The binder covers a patch of β-strands and adjoining loops on its target, UPF0235 protein C4K48_09130 from a Thorarchaeota archaeon. The strands offer hydrophobic side chains and exposed backbone, while the loops carry arginines and a histidine. A 91-residue minibinder lies against this surface with its second and third helices. All structures and binding effects described here are computed rather than measured, and they may be mistaken.

Target sequence: MEAVDILIDMSEKSIWENERGTFIKVIVRPNSRSKEFVSEMTPEAVHLNLTGPAREGKANTELVKRMAKTLGVTTGTITMVAGHRSREKTLLVTDITREVVIQKLSEAI

Starting binder sequence: NEEEESEEDEEIEEELIEELERLIRILERLAAMAADDPSLSRKISLTIDFYKMQLASFKARGSGRLASLRKALEDAKENIEDFRAELEESQ

A model of the two together, with the target as the first chain:
């Protein structure tokens, strides 16, 4: 089994798509000193490092901006549908497939 | 089949499912109120679609959904609060 296939299996529940686009379940690590945005991909969530607290609007803005850059999309294509005040969040990204999302996120680790 | 499900937990889960349905109806009213703001209306509609998918999933599953249901309700209430505030600013 190739490494790419393993990463796809590991994202089975954290990244899914429908006719609207691709959903990404993330767990954010606030107040991080790490420069790496994407720290880990697991079957249950994509783990992310943010510099601000997860419960503030600035941290959510940082998340959307850095996710858009990582995926190669505009911030307007990203909607946070759940978890605005929680470390566990769900994003919907329109105009992108699950396979491309997995590829872009895995390249950023 | 010798294991018995908690009747109390199932009753609570059913109540939380009904509450999620109520919160979705509130989101639908907010979407209608945002008709003059296409960007906000689109955000609310996408959010509604997400919670309708979660609702269908909860209804299809058996017991053991309590923590997930509580989280979905908390998230939906936060969305409603935020969308109401955005609507007031768009007037």
């Amino acid at each position: 089994m190739e490494a790419v296939d393993i990463l796809i299996d590991m994202s089975e529940k954290s990244i899914w798509e429908n006719e609207r686009g691709t959903f990404i379940k993330v767990i954010v690590r606030p107040n991080s000193r790490s420069k790496e945005f994407v720290s880990e991909m697991t079957p249950e969530a994509v783990h992310l490092n943010l510099t601000g607290p997860a419960r503030e609007g600035k941290a959510n803005t940082e998340l959307v901006k850095r996710m858009a850059k990582t995926l190669g999309v505009t911030t307007g294509t990203i909607t946070m549908v759940a978890g605005h005040r929680s470390r566990e969040k769900t994003l919907l990204v329109t105009d992108i497939t699950r396979e491309v999302v997995i590829q872009k996120l895995s390249e950023a680790i | 089949n010798e294991e018995e499900e908690s009747e109390e937990d199932e009753e609570i889960e059913e109540e939380l499912i009904e509450e999620l349905e109520r919160l979705i109806r509130i989101l639908e009213r907010l979407a209608a109120m945002a008709a003059d703001d296409p960007s906000l209306s689109r955000k609310i509609s996408l959010t509604i679609d997400f919670y309708k998918m979660q609702l269908a999933s909860f209804k299809a599953r058996g017991s053991g959904r309590l923590a997930s249901l509580r989280k979905a309700l908390e998230d939906a209430k936060e969305n409603i609060e935020d969308f109401r505030a955005e609507l007031e600013e768009s007037q």

Each design is made from the best design so far, initially the starting binder, and is compared with it.

The first design carries F50V. Binder Phe50, on helix 2, packs against the target's Phe23, Val81, Ala82 and Thr90. Predicted binding is reduced, and the variant has no reliable placement on the target. Valine is hydrophobic but short, so it probably cannot span the patch that the ring covers.

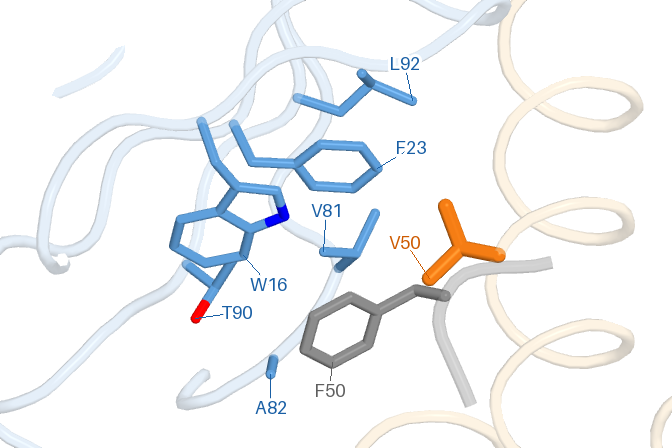
F50V beside target Phe23, Val81, Ala82 and Thr90, with the old side chain in gray, the new one in orange and target residues in blue. Here and below, any dashes link polar atoms that lie close in one sampled model; the text counts only contacts that most of the models share.

E78T alters helix 3, where binder Glu78 lies against Arg85 in a target loop. This mutation reduces predicted binding and leaves the binder's position uncertain. Threonine has neither the reach nor the negative charge of glutamate, and both may matter beside an arginine.

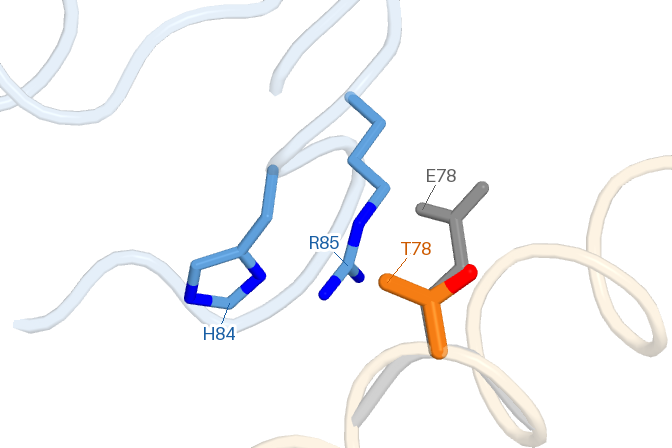
E78T near target His84 and Arg85, with the variant laid onto the earlier design's pose.

With F50I, isoleucine replaces the binder ring that rests on target Phe23, Val81, Ala82 and Thr90. Predicted binding is greatly reduced, and no dependable complex emerges. Isoleucine is larger than valine and very hydrophobic, so the result suggests that a broad, flat shape counts for more here than hydrophobicity alone.

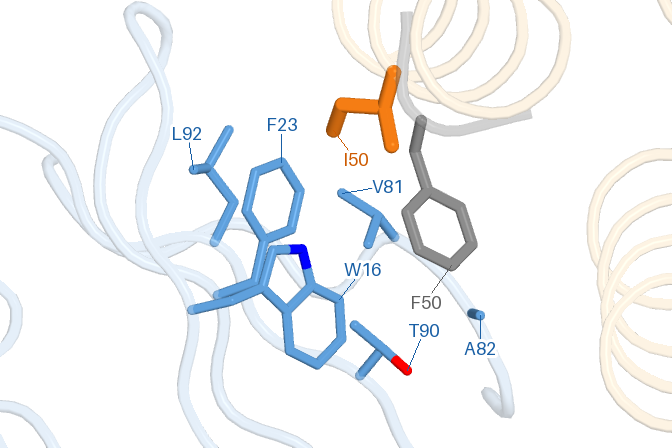
F50I among target Phe23, Val81, Ala82 and Thr90.

N79Q and D82N come together on helix 3. Binder Asn79 hydrogen-bonds to the target's Val81 backbone and His84, and binder Asp82 forms a salt bridge with target Arg85. Predicted binding is essentially unchanged. Gln79 keeps the asparagine's bonds, packs against target Val81 and also reaches the backbone of target Met80, while Asn82 turns to target His84, bonding and packing there. Target Arg85 finds other partners, with a salt bridge to binder Glu81 and a backbone hydrogen bond to binder Glu78. The gains and losses seem to balance, and the pair is not kept.

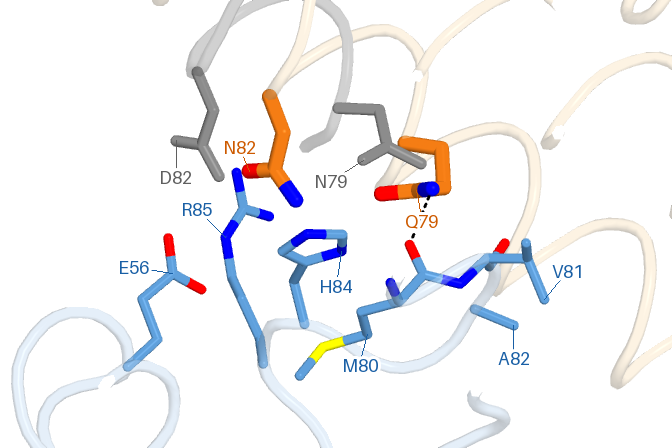
N79Q and D82N with target Met80, Val81, His84 and Arg85.

Another design pairs F50L with K71E. Binder Phe50 covers the patch around target Phe23 and Val81, whereas binder Lys71, on helix 3, only grazes target Ser86 and Glu88. Together they reduce predicted binding, and the docking becomes unreliable. Losing the ring could be responsible, as could placing a negative charge near target Glu88; the effects cannot be separated.

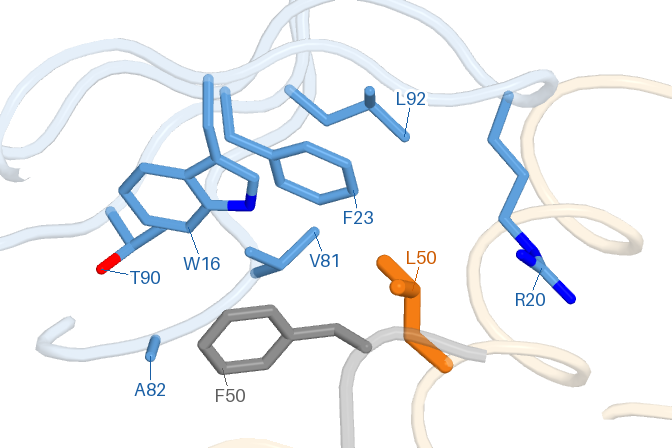
F50L beside target Phe23, Val81, Ala82 and Thr90.

F50L is then combined with E78D, changing both the binder ring on the target's strands and the glutamate against target Arg85. The result is a large reduction in predicted binding, with no trustworthy arrangement of the two chains. Aspartate keeps the charge but is shorter, so the design may lose reach at the loop as well as coverage of the strands. Neither mutation can be blamed individually.

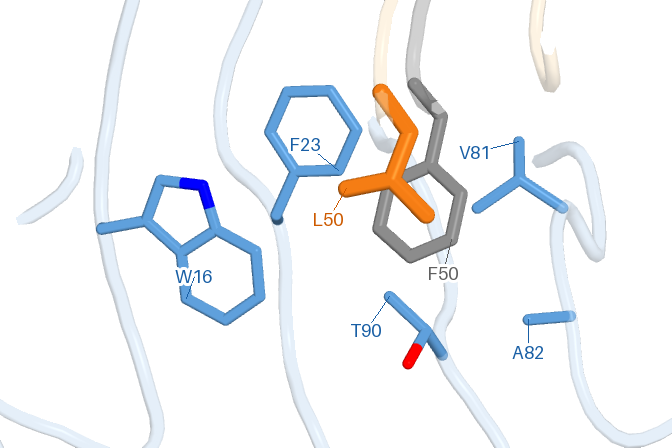
F50L with target Trp16, Phe23, Val81, Ala82 and Thr90.

F50T puts a small polar side chain where binder Phe50 meets target Phe23, Val81, Ala82 and Thr90. Predicted binding is sharply reduced, and the binder is not placed with any certainty. Threonine probably leaves much of the patch uncovered while bringing a hydroxyl into mostly nonpolar surroundings.

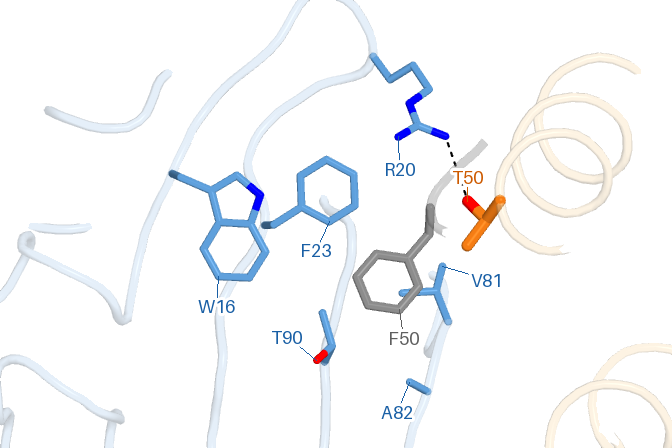
F50T facing target Phe23, Val81, Ala82 and Thr90.

K71R and E81D both preserve charge on helix 3. Binder Lys71 brushes target Ser86 and Glu88, and binder Glu81 has no lasting contact with the target. For this pair, predicted binding is reduced. Arg71 just skims target Glu88, and Asp81 makes no steady contact either. These small differences do not explain the loss.

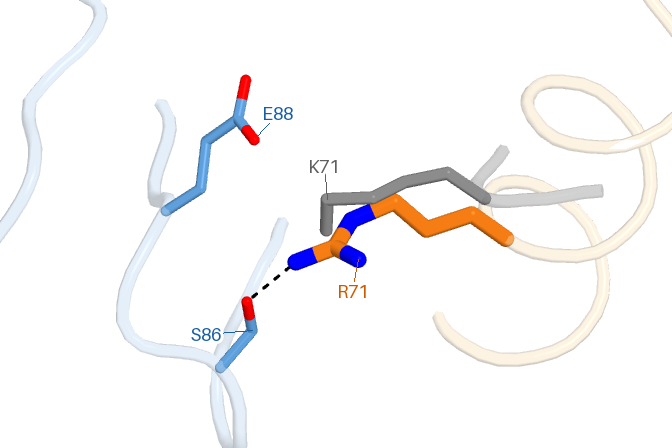
K71R near target Ser86 and Glu88.

The next design combines D49E and K71A. Binder Asp49, on helix 2, forms a salt bridge with Arg20 in a target loop, and binder Lys71 sits at the margin by target Ser86 and Glu88. Predicted binding is greatly reduced, with no credible docked structure. The longer acid might disturb the salt bridge, or removing the lysine might cost a loose attraction to target Glu88. This design alone cannot say which.

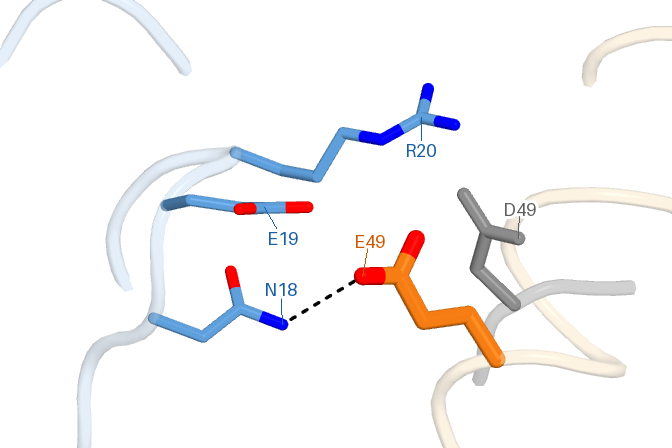
D49E near target Asn18, Glu19 and Arg20.

L46Q changes a helix 2 leucine that packs against the target's Arg20 and Leu92. Here predicted binding is reduced. Gln46 still touches target Leu92 and now packs against and hydrogen-bonds to target Thr79, while binder Asp49 takes up packing against target Arg20. The new hydrogen bond apparently does not repay the loss of a nonpolar side chain between the leucine and the arginine's stem.

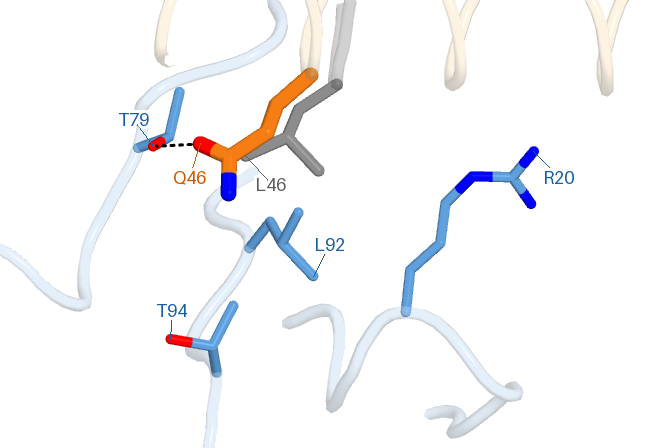
L46Q with target Arg20, Thr79 and Leu92.

L46E and N79Y alter both contacting helices. Binder Leu46 rests on target Arg20 and Leu92, and binder Asn79 bonds to the target's Val81 backbone and His84. A large reduction in predicted binding follows, and the complex is poorly defined. A charge beside target Leu92 may be costly, and a bulky ring is unlikely to reproduce the amide's hydrogen bonds. Either or both could be the cause.

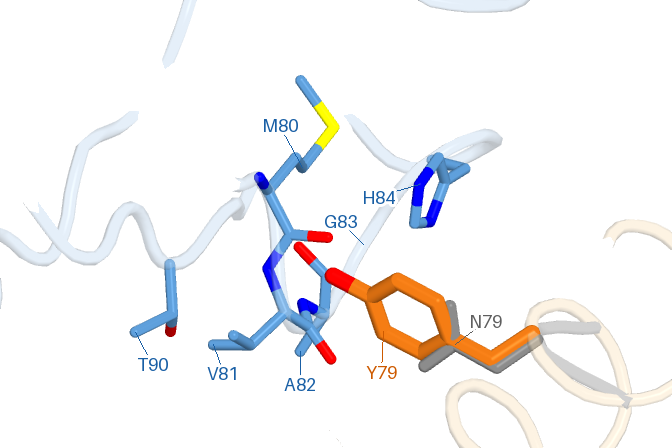
N79Y near target Val81, Ala82 and His84, with the variant laid onto the earlier design's pose.

K71Y stands alone, replacing the binder lysine that lightly touches target Ser86 and Glu88. It reduces predicted binding, and the binder's placement becomes doubtful. So slight a contact hardly explains this. Charge may contribute, but the earlier design with arginine here also lost ground, albeit with a second mutation.

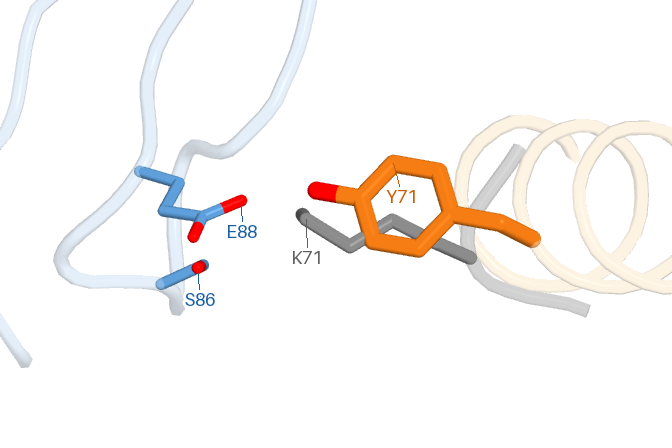
K71Y beside target Ser86 and Glu88.

D49E by itself lengthens the binder acid that pairs with target Arg20. Predicted binding stays about the same. Glu49 preserves the salt bridge and also packs against the arginine, so either acid seems to serve. This points to K71A, alone or in combination, as the source of the earlier loss with D49E. The starting binder remains the best design so far.

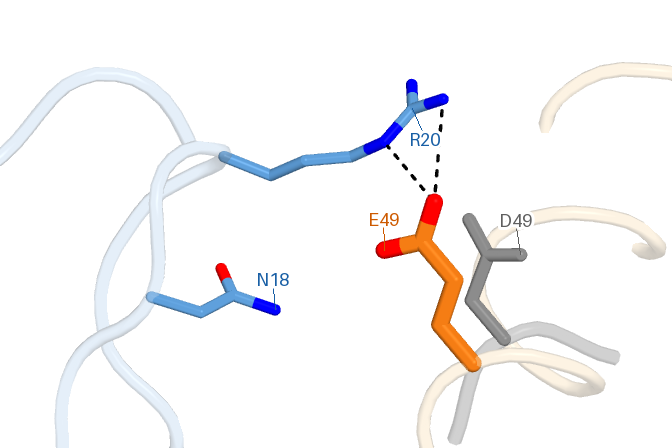
D49E with target Asn18 and Arg20.

T47F introduces a ring on helix 2, where binder Thr47 makes only glancing contact with target Val81. Predicted binding is much reduced, and no convincing complex forms. There may be too little room between the helix and the target strand for a side chain this large.

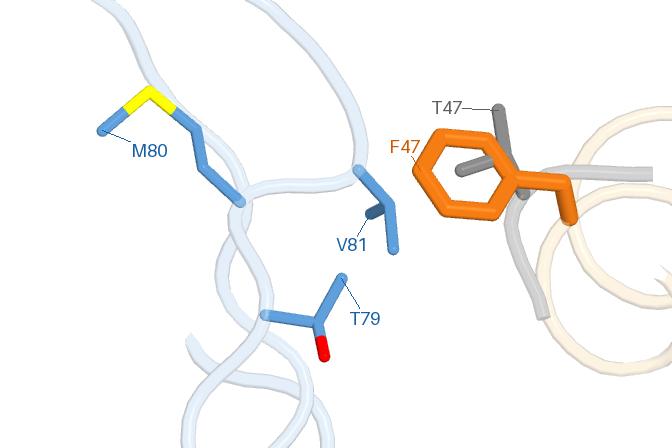
T47F against target Thr79, Met80 and Val81.

D82Y replaces the helix 3 aspartate that forms a salt bridge with target Arg85. Predicted binding is greatly improved. Tyr82 packs against target His84, and binder Glu78 gains hydrogen bonds to the backbone of target His84 and Arg85. On helix 2, Lys43 now meets target Thr79, while Phe50 loses touch with target Ala82. A ring against the histidine, with the loop backbone held by the glutamate, appears to be worth more than the exposed salt bridge. D82Y is carried forward in the new best design so far.

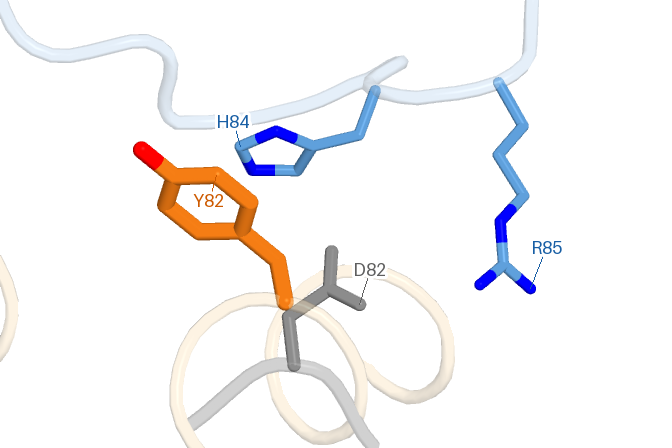
D82Y beside target His84 and Arg85.

F50Y and E74K are added on that background. Binder Phe50 now packs against target Phe23, Val81 and Thr90, and binder Glu74, on helix 3, has no persistent target contact. The pair improves predicted binding. Tyr50 stays on target Phe23 and Val81 but leaves Thr90, Lys74 grazes target Ser86, and binder Met53 loses its contact with target Phe23. Keeping an aromatic ring probably preserves the central packing, but the contacts do not explain the gain, and neither mutation can take sole credit. Both are carried forward.

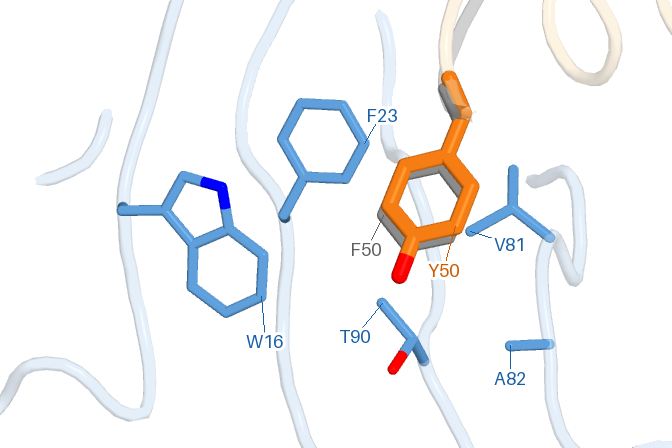
F50Y with target Phe23, Val81 and Thr90.

E78R reverses the charge of binder Glu78, which packs against target Arg85 and hydrogen-bonds to the backbone of target His84 and Arg85. Predicted binding is strongly reduced. Arg78 merely brushes target Ser86, and the binder shifts. Its Leu46, Tyr50 and Met53 pick up packing against target Thr79, Thr90 and Phe23 respectively, but its Tyr51 loses a hydrogen bond to the target's Val81 backbone. Arginine cannot accept hydrogen bonds as a carboxylate does and is probably repelled by target Arg85, which the extra packing apparently cannot offset.

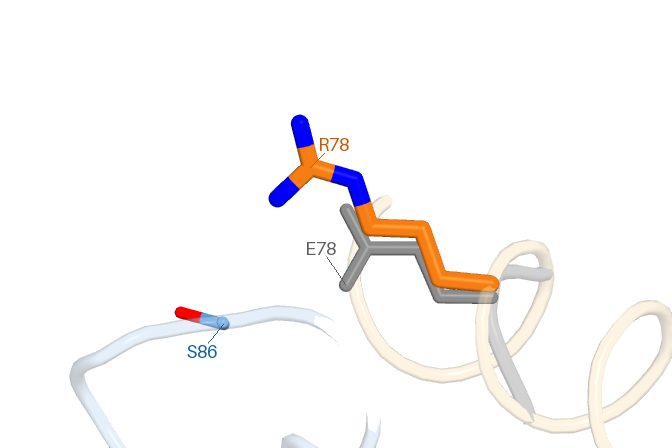
E78R near target Ser86, with the old binder laid onto the new pose.

A60S changes a helix 2 alanine that has no steady contact with the target. It leaves predicted binding essentially unchanged. Ser60 also stays out of the interface, although binder Met53 regains its contact with target Phe23. A small substitution away from the binding surface seems to be tolerated, and it is not kept.

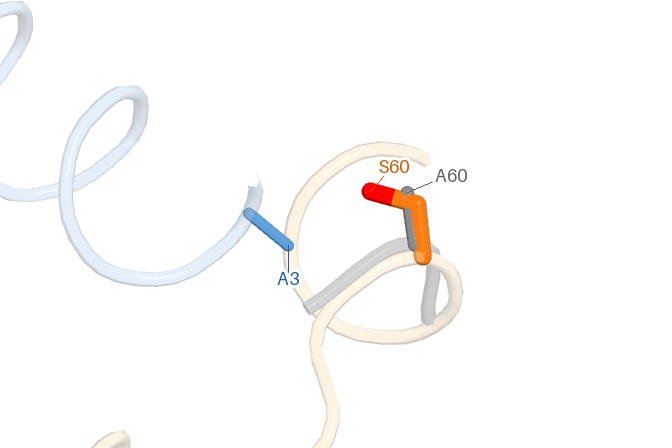
A60S and target Ala3, with the old binder laid onto the new pose.

D49E is paired with G62K. Binder Asp49 holds its salt bridge to target Arg20, and Gly62, in a binder loop, has no regular target contact. With these mutations, predicted binding is reduced. Glu49 keeps the salt bridge and Lys62 finds no partner, so the contacts offer no explanation. D49E was neutral on the starting binder, which hints that the loop needs glycine's flexibility, but G62K is not tested alone.

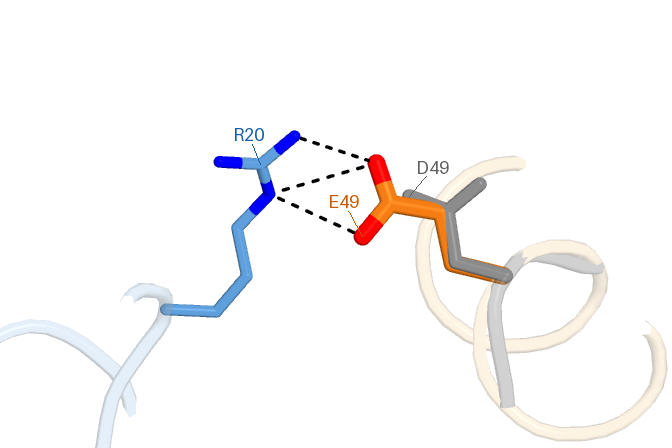
D49E facing target Arg20.

The best design overall carries F50Y, E74K and D82Y. Its predicted binding is greatly improved over the starting binder, and its interface is modelled with confidence.

Final binder sequence: NEEEESEEDEEIEEELIEELERLIRILERLAAMAADDPSLSRKISLTIDYYKMQLASFKARGSGRLASLRKALKDAKENIEYFRAELEESQ

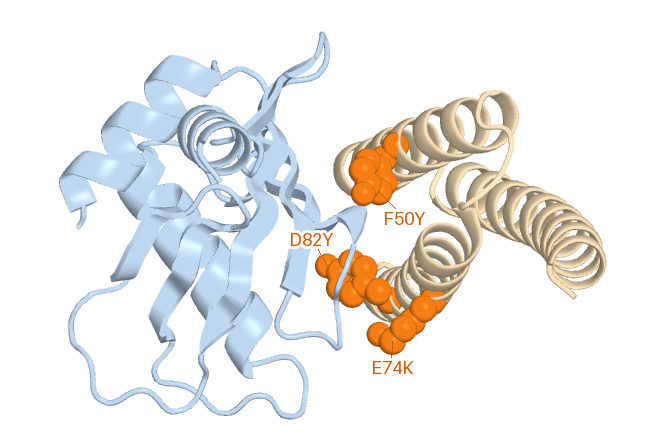
The final complex, with the target in pale blue, the binder in pale orange and the side chains that differ from the start as orange spheres.

On the target's strands, the predictions favor an aromatic ring at binder position 50, lying on target Phe23 and Val81. Beside it they favor leucine at 46 against target Arg20 and Leu92, and an acid at 49 to pair with that arginine. Binder Tyr51 and Asn79 hydrogen-bond to the target's Val81 backbone, and Lys43 packs against target Gly76 and Thr79.

At the target's His84 and Arg85 loop, the predictions favor tyrosine at binder position 82 against the histidine, the clearest single gain, and glutamate at 78 to hold the backbone. An amide at 79 bonds to the histidine. Binder Asp75 packs against target Ala82 and bonds to the Gly83 backbone, and binder Glu81 supplies a salt bridge to target Arg85.

The predictions disfavor aliphatic or small polar residues at binder position 50, polar replacements at 46, a large ring at 47, and a short or positive side chain at 78. Lys71 and Gly62 are also best left in the binder, though that evidence comes largely from paired mutations and their contacts do not show why.